The target is a hemerythrin-like domain-containing protein from Chloroflexota: MTEAQAIVEQILDEHKQIHANFKSLGKVSGDIEAAARLQSDKTKDYFVPKSLDDQGRGLSHWKEMLEAIDAGLKAHFNKEETALTEAFRKEGTPELADALHQLLAEHAEINKHVAKLLKDADDIASGGAKIEVWEGSGWGMKVNIERLQAQIAAHAERERELLGRMQTHLSKA

The starting design is an 80-residue minibinder with three helices: HELTAAELRAIIRRLIRELRRAARRARGATRAEIRLGRNIAGYAIFVLQTYDDGDLDDYRFVVQLLRDIIAVFRRVIARQ

This is the structural model for those sequences.
Amino acid sequence: MTEAQAIVEQILDEHKQIHANFKSLGKVSGDIEAAARLQSDKTKDYFVPKSLDDQGRGLSHWKEMLEAIDAGLKAHFNKEETALTEAFRKEGTPELADALHQLLAEHAEINKHVAKLLKDADDIASGGAKIEVWEGSGWGMKVNIERLQAQIAAHAERERELLGRMQTHLSKA
Amino acid sequence: HELTAAELRAIIRRLIRELRRAARRARGATRAEIRLGRNIAGYAIFVLQTYDDGDLDDYRFVVQLLRDIIAVFRRVIARQ
Repeated sequence: MTEAQAIVEQILDEHKQIHANFKSLGKVSGDIEAAARLQSDKTKDYFVPKSLDDQGRGLSHWKEMLEAIDAGLKAHFNKEETALTEAFRKEGTPELADALHQLLAEHAEINKHVAKLLKDADDIASGGAKIEVWEGSGWGMKVNIERLQAQIAAHAERERELLGRMQTHLSKA
Repeated sequence: HELTAAELRAIIRRLIRELRRAARRARGATRAEIRLGRNIAGYAIFVLQTYDDGDLDDYRFVVQLLRDIIAVFRRVIARQ
């Protein structure tokens, strides 16, 4: 197994862990949205739902999970932008290297999306939203995690296709 | 030509009032559509609390949310 083949396999294995982490976050996001809706149905003006603040299993837990995902994604992207890119430059073709470069450009939007969600969590935690804002905030957190997961899954699928082309190329050398 | 955060907020709050008015008479699937519209609108107001008027991506994001709210409203009206 060449160094390039080992890097490609490591990248593919990391996609599996990222997917699992998002599945777990999606479950927590659904619980938060449901809690926000139930409490919104019970009040007319202002509230802070206890499940988001009280038990350390709501919003704080959600934020910790997203922070861990953010750190893992940044480490993963850095590996792709350094080690994987070098492997493609050294042992790939110009076409493969160009395709990788274009695909890795998607990392900026993914990073921006994660940062937006972390900021939203801070803004929700900072206090007293009116009822229309509160219900929408819970819904928005859930929907945006689903959108982010879909964005990352689509990115990973395009990477897997490109990495398959690289693996085929490496088998011919 | 971009709308400011204040202008967007005013439009969305007007749509929220219209959705609340429609909700008093709504049943079944129409009631579910109105809840969706209220959720999108509430999220949009939340996003606007930290909206940067100079950020084109923030503008495009909120405008898409606004289009989604209007689409809900159109479906609700079509059923009435």

The site lies on the target's helices. W139 offers a broad aromatic face, and G136 and G140, which lack side chains, leave room beside it. Nearby are the nonpolar I124, V133 and V143, the polar N144, and charged residues including K116, D120, D123, E132, E135 and R147. The binder begins with its second helix across this surface.

Every structure and binding effect described here is computed, not measured. Each variant is compared with the parent sequence, the best design up to that point.

What happens when Y43L and F46H are made together in the binder's second helix? Predicted binding is reduced. In the parent sequence, Y43 lies against the target's G136, W139 and G140 and hydrogen bonds to N144, while F46 nestles among the target's D120, D123, I124, V133 and S137. The variant cannot be placed reliably on the target. Leucine lacks tyrosine's ring and hydroxyl, and histidine is smaller and more polar than phenylalanine, so either swap could be responsible.

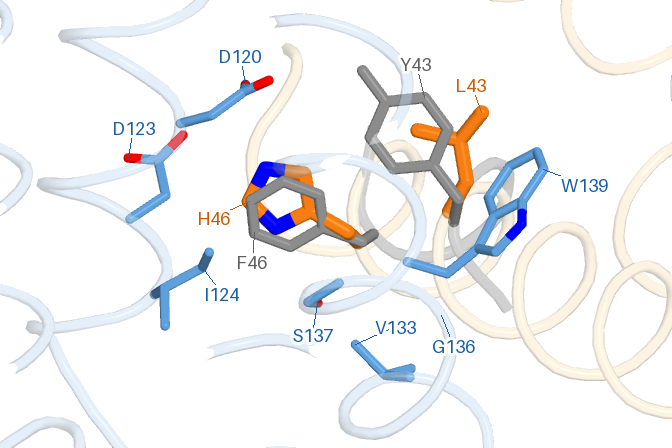
Y43L and F46H laid onto the parent's pose near target D120, I124, V133 and W139, with old side chains gray, new ones orange and target residues blue. Only one of the repeated predictions is pictured each time, with dashes for its possible hydrogen bonds; the text counts only contacts that most of the models share.

How do R38L and F46W fare on the same helix? The modelled interaction gets weaker, and no dependable bound arrangement emerges. R38 only grazes the target's E135, whereas F46 is closely surrounded. Tryptophan may be too large for that space, though the lost charge at position 38 could also matter.

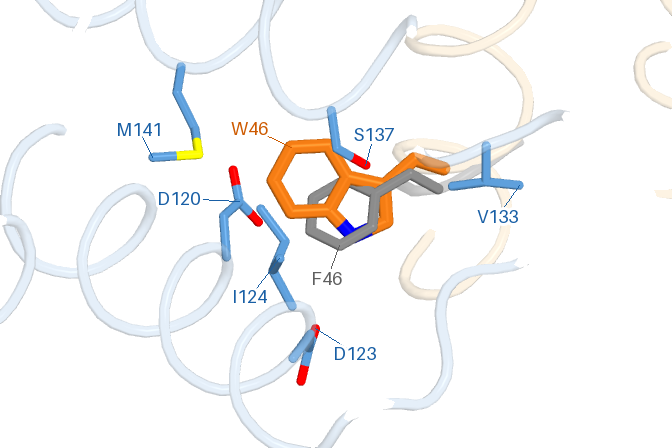
F46W among target D120, D123, I124, V133, S137 and M141.

What does I40Y do on its own? It is expected to hurt. The isoleucine, on the second helix, rests against the target's W139, and with tyrosine there the binder's placement becomes uncertain. A rigid ring with a polar tip probably fits this nonpolar contact poorly.

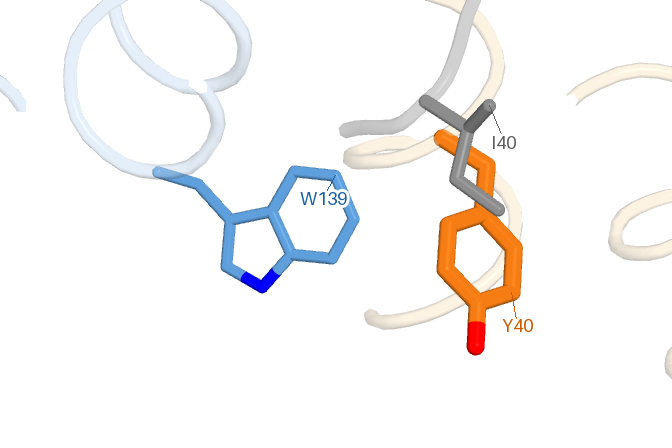
I40Y beside target W139.

Does V47T, farther along that helix, make a difference? Predicted binding is essentially unchanged. Valine has no consistent partner on the target, and the similarly sized threonine just brushes the target's K116. The parent sequence keeps V47.

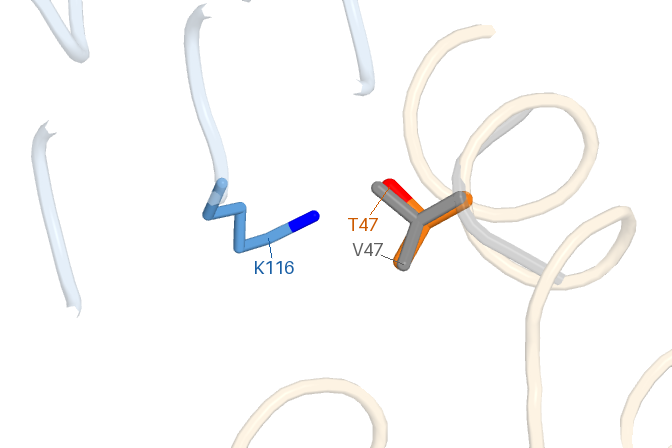
V47T near target K116.

What about reversing a charge on the third helix with D58R? Computed binding stays about level, and the swap is set aside. Neither side chain holds a lasting contact with the target, which may be why such a drastic chemical change passes unnoticed.

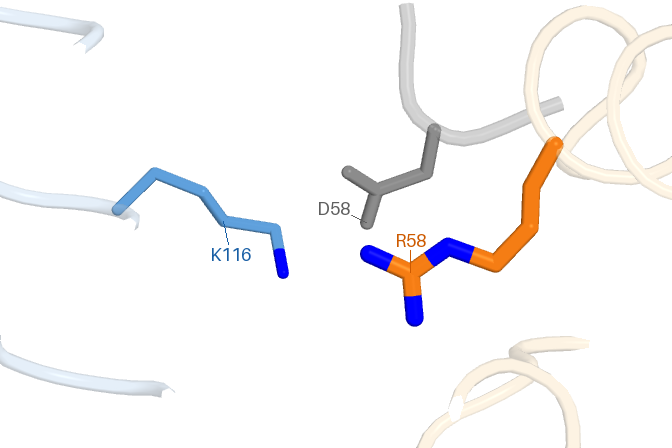
D58R with target K116.

What comes of pairing R20N, on the first helix, with Y43F? The pair is computed to be unfavorable, and the variant has no well-defined position on the target. Asparagine cannot reproduce R20's salt bridge to the target's E132. Phenylalanine keeps Y43's ring but drops the hydroxyl that can bond to the target's N144. The effects of the two losses cannot be separated here.

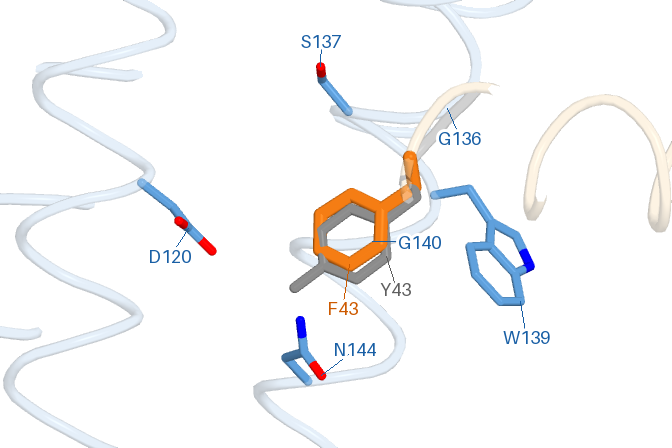
Y43F laid onto the parent's pose, near target G136, W139, G140 and N144.

Suppose V47D is combined with D68G on the third helix: what then? Predicted binding hardly moves, although the binder docks differently. Position 47, previously unengaged, now meets the target's W139, and position 68 trades a glancing contact with the target's R147 for one with E132. Similar outcomes can thus hide different interfaces. Neither swap is kept.

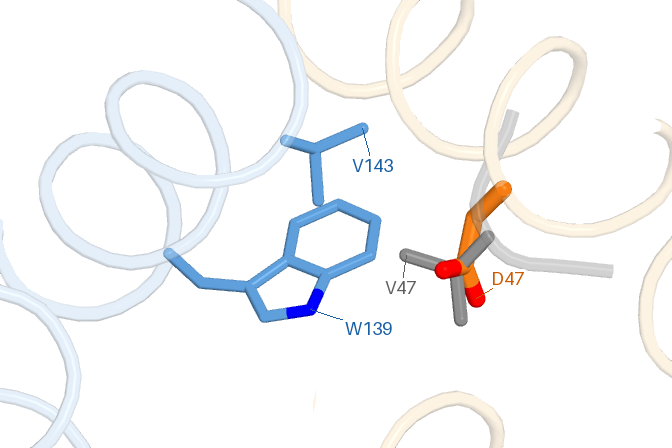
V47D near target W139 and V143, with the old binder laid onto the new pose.

And D68H alone? Computed binding goes down. The aspartate only skims the target's R147, yet the histidine variant finds no convincing way to dock. Lost charge attraction is a doubtful explanation, since the previous variant also removes this aspartate, albeit alongside another swap. The contacts leave this result unexplained.

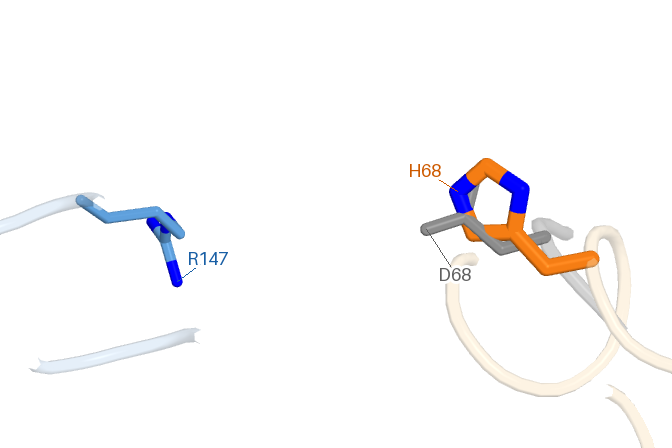
D68H near target R147.

How does the binder respond to I16M on the first helix and F61M on the third? Predicted binding is improved, and both swaps enter the parent sequence. Position 16 lightly touches the target's E132 before and after. At position 61, a ring that grazes the target's R147 gives way to a flexible chain lying against K116, perhaps along the lysine's hydrocarbon stem. The binder's R20 loses its salt bridge to the target's E132, which suggests that bridge is dispensable. This variant alone cannot divide the credit between the methionines.

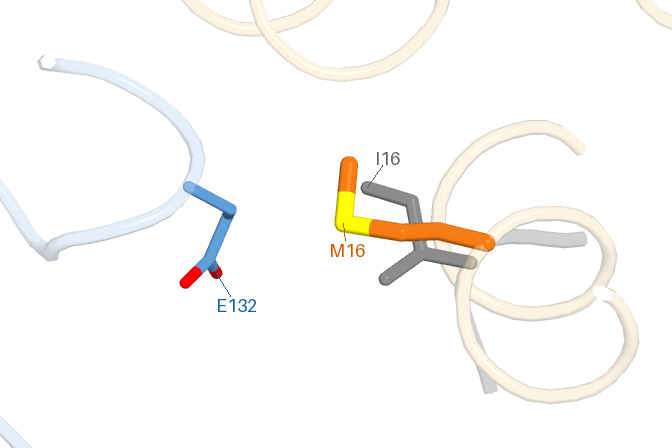
I16M near target E132.

Does neutralizing a charge on the binder's second helix with E33Q matter? The modelled interaction is about as strong as before. Neither glutamate nor glutamine steadily engages the target from here, and the binder keeps its E33.

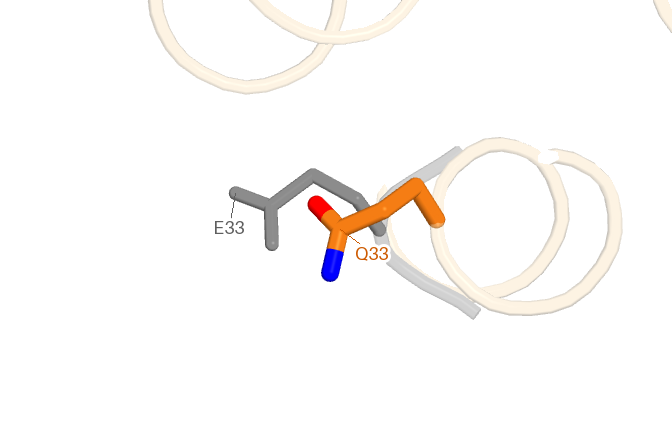
The binder's E33Q, with no target residue close enough to draw.

What is the effect of I40M? The modelled interaction gets stronger, and the swap is carried forward. Methionine sits against the target's W139 just as isoleucine does, and the binder's neighboring N39 gains a contact with the target's G136. An unbranched, flexible side chain plausibly adapts to the tryptophan better than either branched isoleucine or rigid tyrosine.

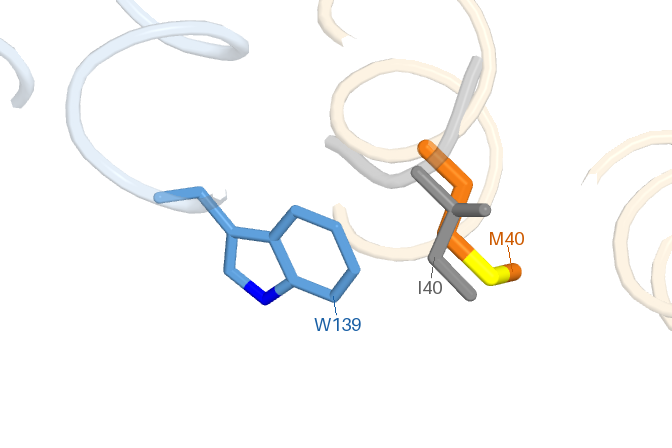
I40M against target W139.

What if M61F restores the original residue on the third helix? Predicted binding is reduced, so M61 stays. A light contact with the target's K116 is exchanged for an equally light one with R147. Because the binder's M16 and M40 are untouched, this variant isolates a preference for methionine over phenylalanine at position 61, though such faint contacts say little about why.

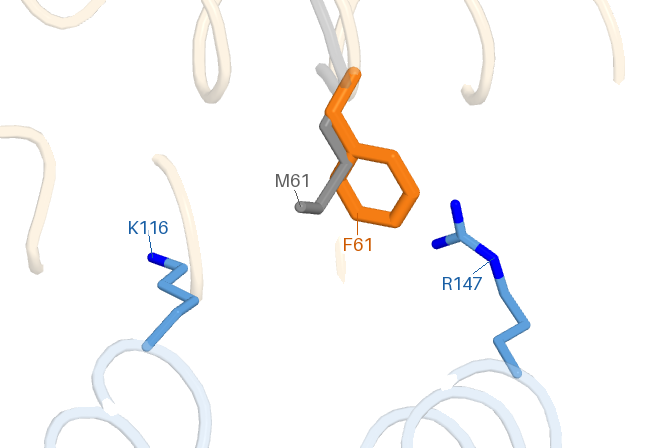
M61F with target K116 and R147.

Where do N39K on the second helix and D57Q on the third lead? Computed binding goes down sharply. In the parent sequence, N39 hydrogen bonds to the target's E135 and fits against G136 and W139. Lysine reaches the target's E33 for a salt bridge but gives up the hydrogen bond and the G136 contact. Glutamine at position 57 loses the aspartate's salt bridge to the target's K112. Meanwhile, the binder's Y43 gains contact with the target's G136 and loses a hydrogen bond to D120. The new charge pair apparently cannot repay these losses, and either swap may be the main cause.

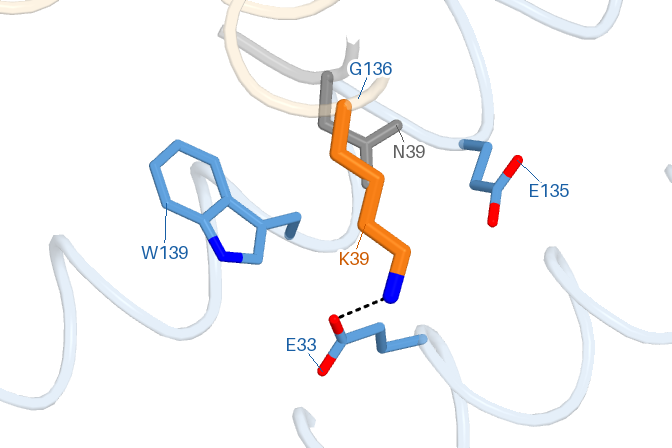
N39K with target E33, E135, G136 and W139.

How about N39L together with M40I? This combination is expected to hurt. Leucine still touches the target's E135 and W139, but its side chain cannot hydrogen bond, and the G136 contact disappears. Isoleucine stays on the target's W139. Elsewhere, the binder's Y43 again picks up the target's G136 at the expense of D120, while the binder's T50 loses its contact with target D123 and its D58 loses a salt bridge to target K116. Undoing I40M could account for the decline, so leucine's share is uncertain.

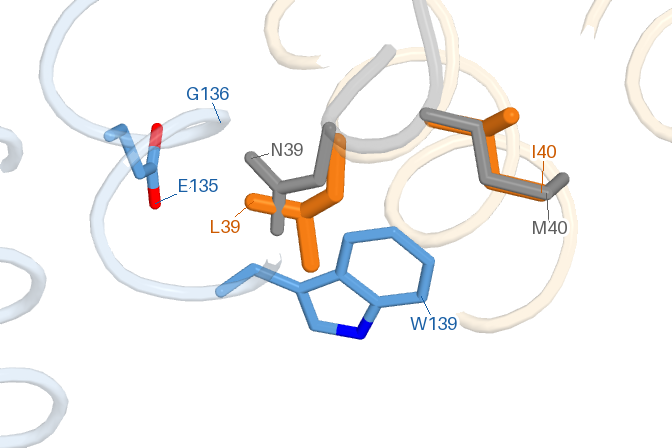
N39L and M40I beside target E135, G136 and W139.

What follows from N39H with Y43M? The modelled interaction gets much weaker, with no trustworthy placement of the binder. Histidine puts a bulkier ring where N39 bonds to the target's E135. Methionine cannot supply Y43's hydrogen bonds to the target's D120 and N144, or its flat face against W139 and G140. Disturbing two residues a helical turn apart may undermine the center of the interface.

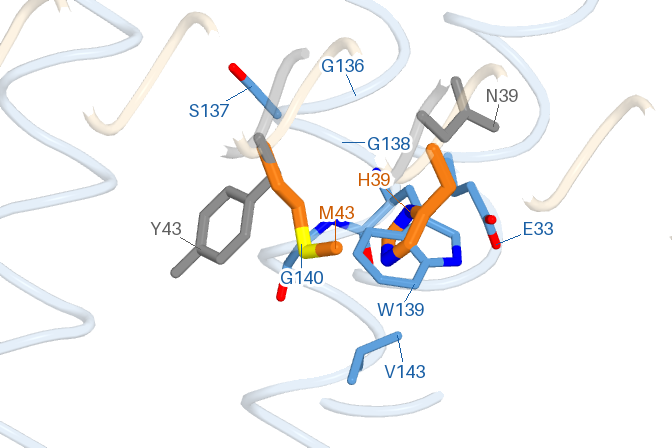
Y43M and N39H laid onto the parent's pose, near target E33, G136, W139, G140 and V143.

Does I34T, early in the second helix, change anything? Computed binding goes up, and the swap joins the parent sequence. Neither residue makes regular contact with the target, so the effect seems indirect, perhaps a shift in how the helix sits. The binder's R38 gains a salt bridge to target E135, its Y43 meets target G136, and its Y51 meets target K116. In exchange, the binder's R35 loses salt bridges to target D41 and E135, and its N39 leaves target G136.

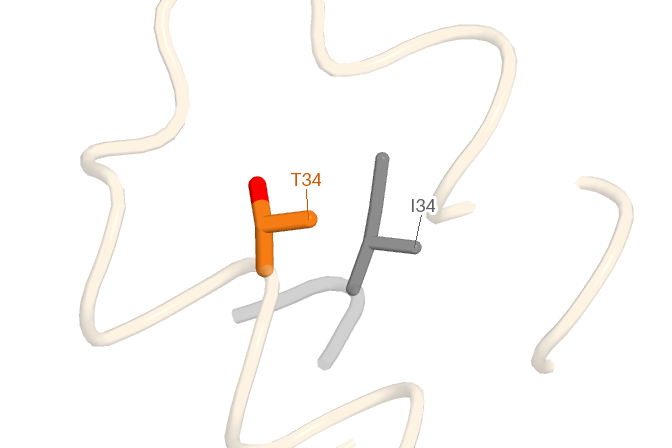
I34T, with no target residue near enough to be shown.

What does R35Q do next door? Predicted binding is about the same. The arginine no longer has a steady partner in this parent sequence, so there is probably little to lose. Glutamine rests against the target's R37 without a clear benefit and is not adopted.

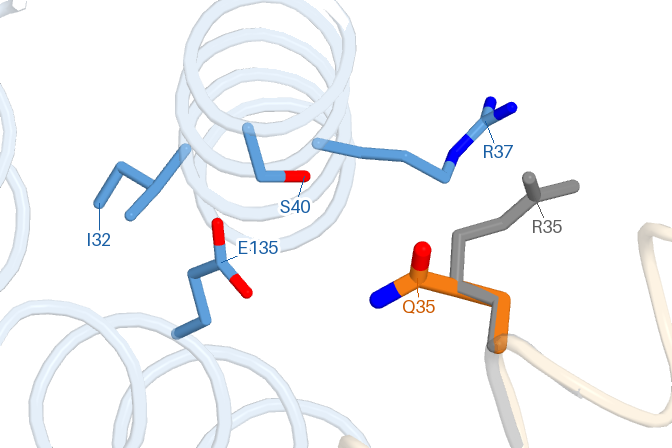
R35Q near target I32, R37, S40 and E135.

How do two aromatic swaps on the second helix, M40F and T50Y, turn out? They are computed to be strongly unfavorable. Phenylalanine still contacts the target's W139, and tyrosine keeps threonine's contact with the target's D123 while adding a backbone hydrogen bond to K119. But the binder's third helix loses ground: D58, L65 and I69 part from the target's K116, V143 and W139, respectively, and L65 moves onto W139. The added bulk may displace that helix. This would fit the result for I40Y, although T50Y could contribute too.

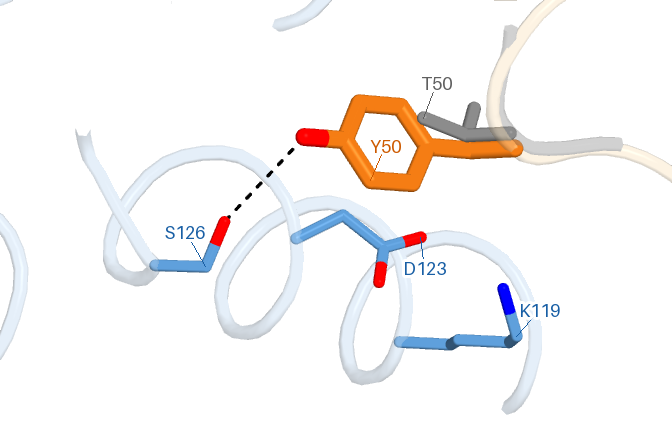
T50Y beside target K119, D123 and S126.

The best design carries I16M, I34T, I40M and F61M, and its predicted binding is greatly improved over the start, with a confidently modelled interface: HELTAAELRAIIRRLMRELRRAARRARGATRAETRLGRNMAGYAIFVLQTYDDGDLDDYRMVVQLLRDIIAVFRRVIARQ

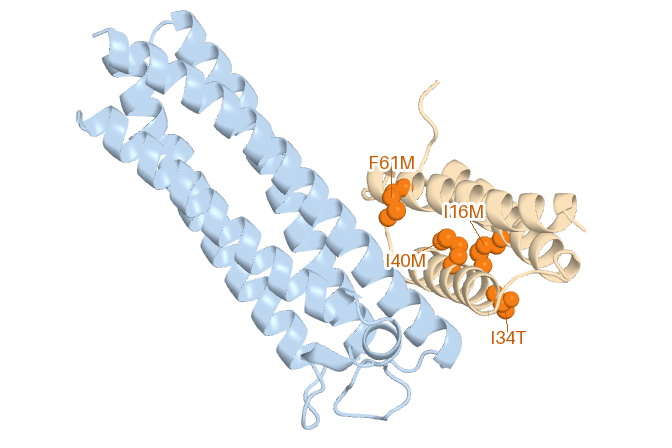
The final complex, with the target pale blue, the binder pale orange and side chains that differ from the start as orange spheres.

The predictions favor a binder that surrounds the target's W139, here with L36, N39, M40 and Y43 from the second helix and I69 from the third. Flexible, nonpolar methionine is preferred at binder positions 40 and 61, and threonine does better than isoleucine at 34, outside the direct contacts. Single swaps support all three preferences.

The predictions also favor keeping a small amide at binder position 39, tyrosine at 43 to cover the target's glycines and bond to N144, and phenylalanine at 46 beside the target's I124, though that evidence comes from paired swaps. Around this center, the final model links the binder's R38, Y51 and D55 to the target's E135, D120 and K116, respectively, through salt bridges or a hydrogen bond, and sets the binder's L65 against the target's V143.

Binder positions 33, 35, 47 and 58 tolerate the single swaps tried. Changes expected to hurt include aromatic rings at 40 or 61, histidine at 68, and combinations that gain a polar contact while sacrificing established hydrogen bonds or the third helix's packing.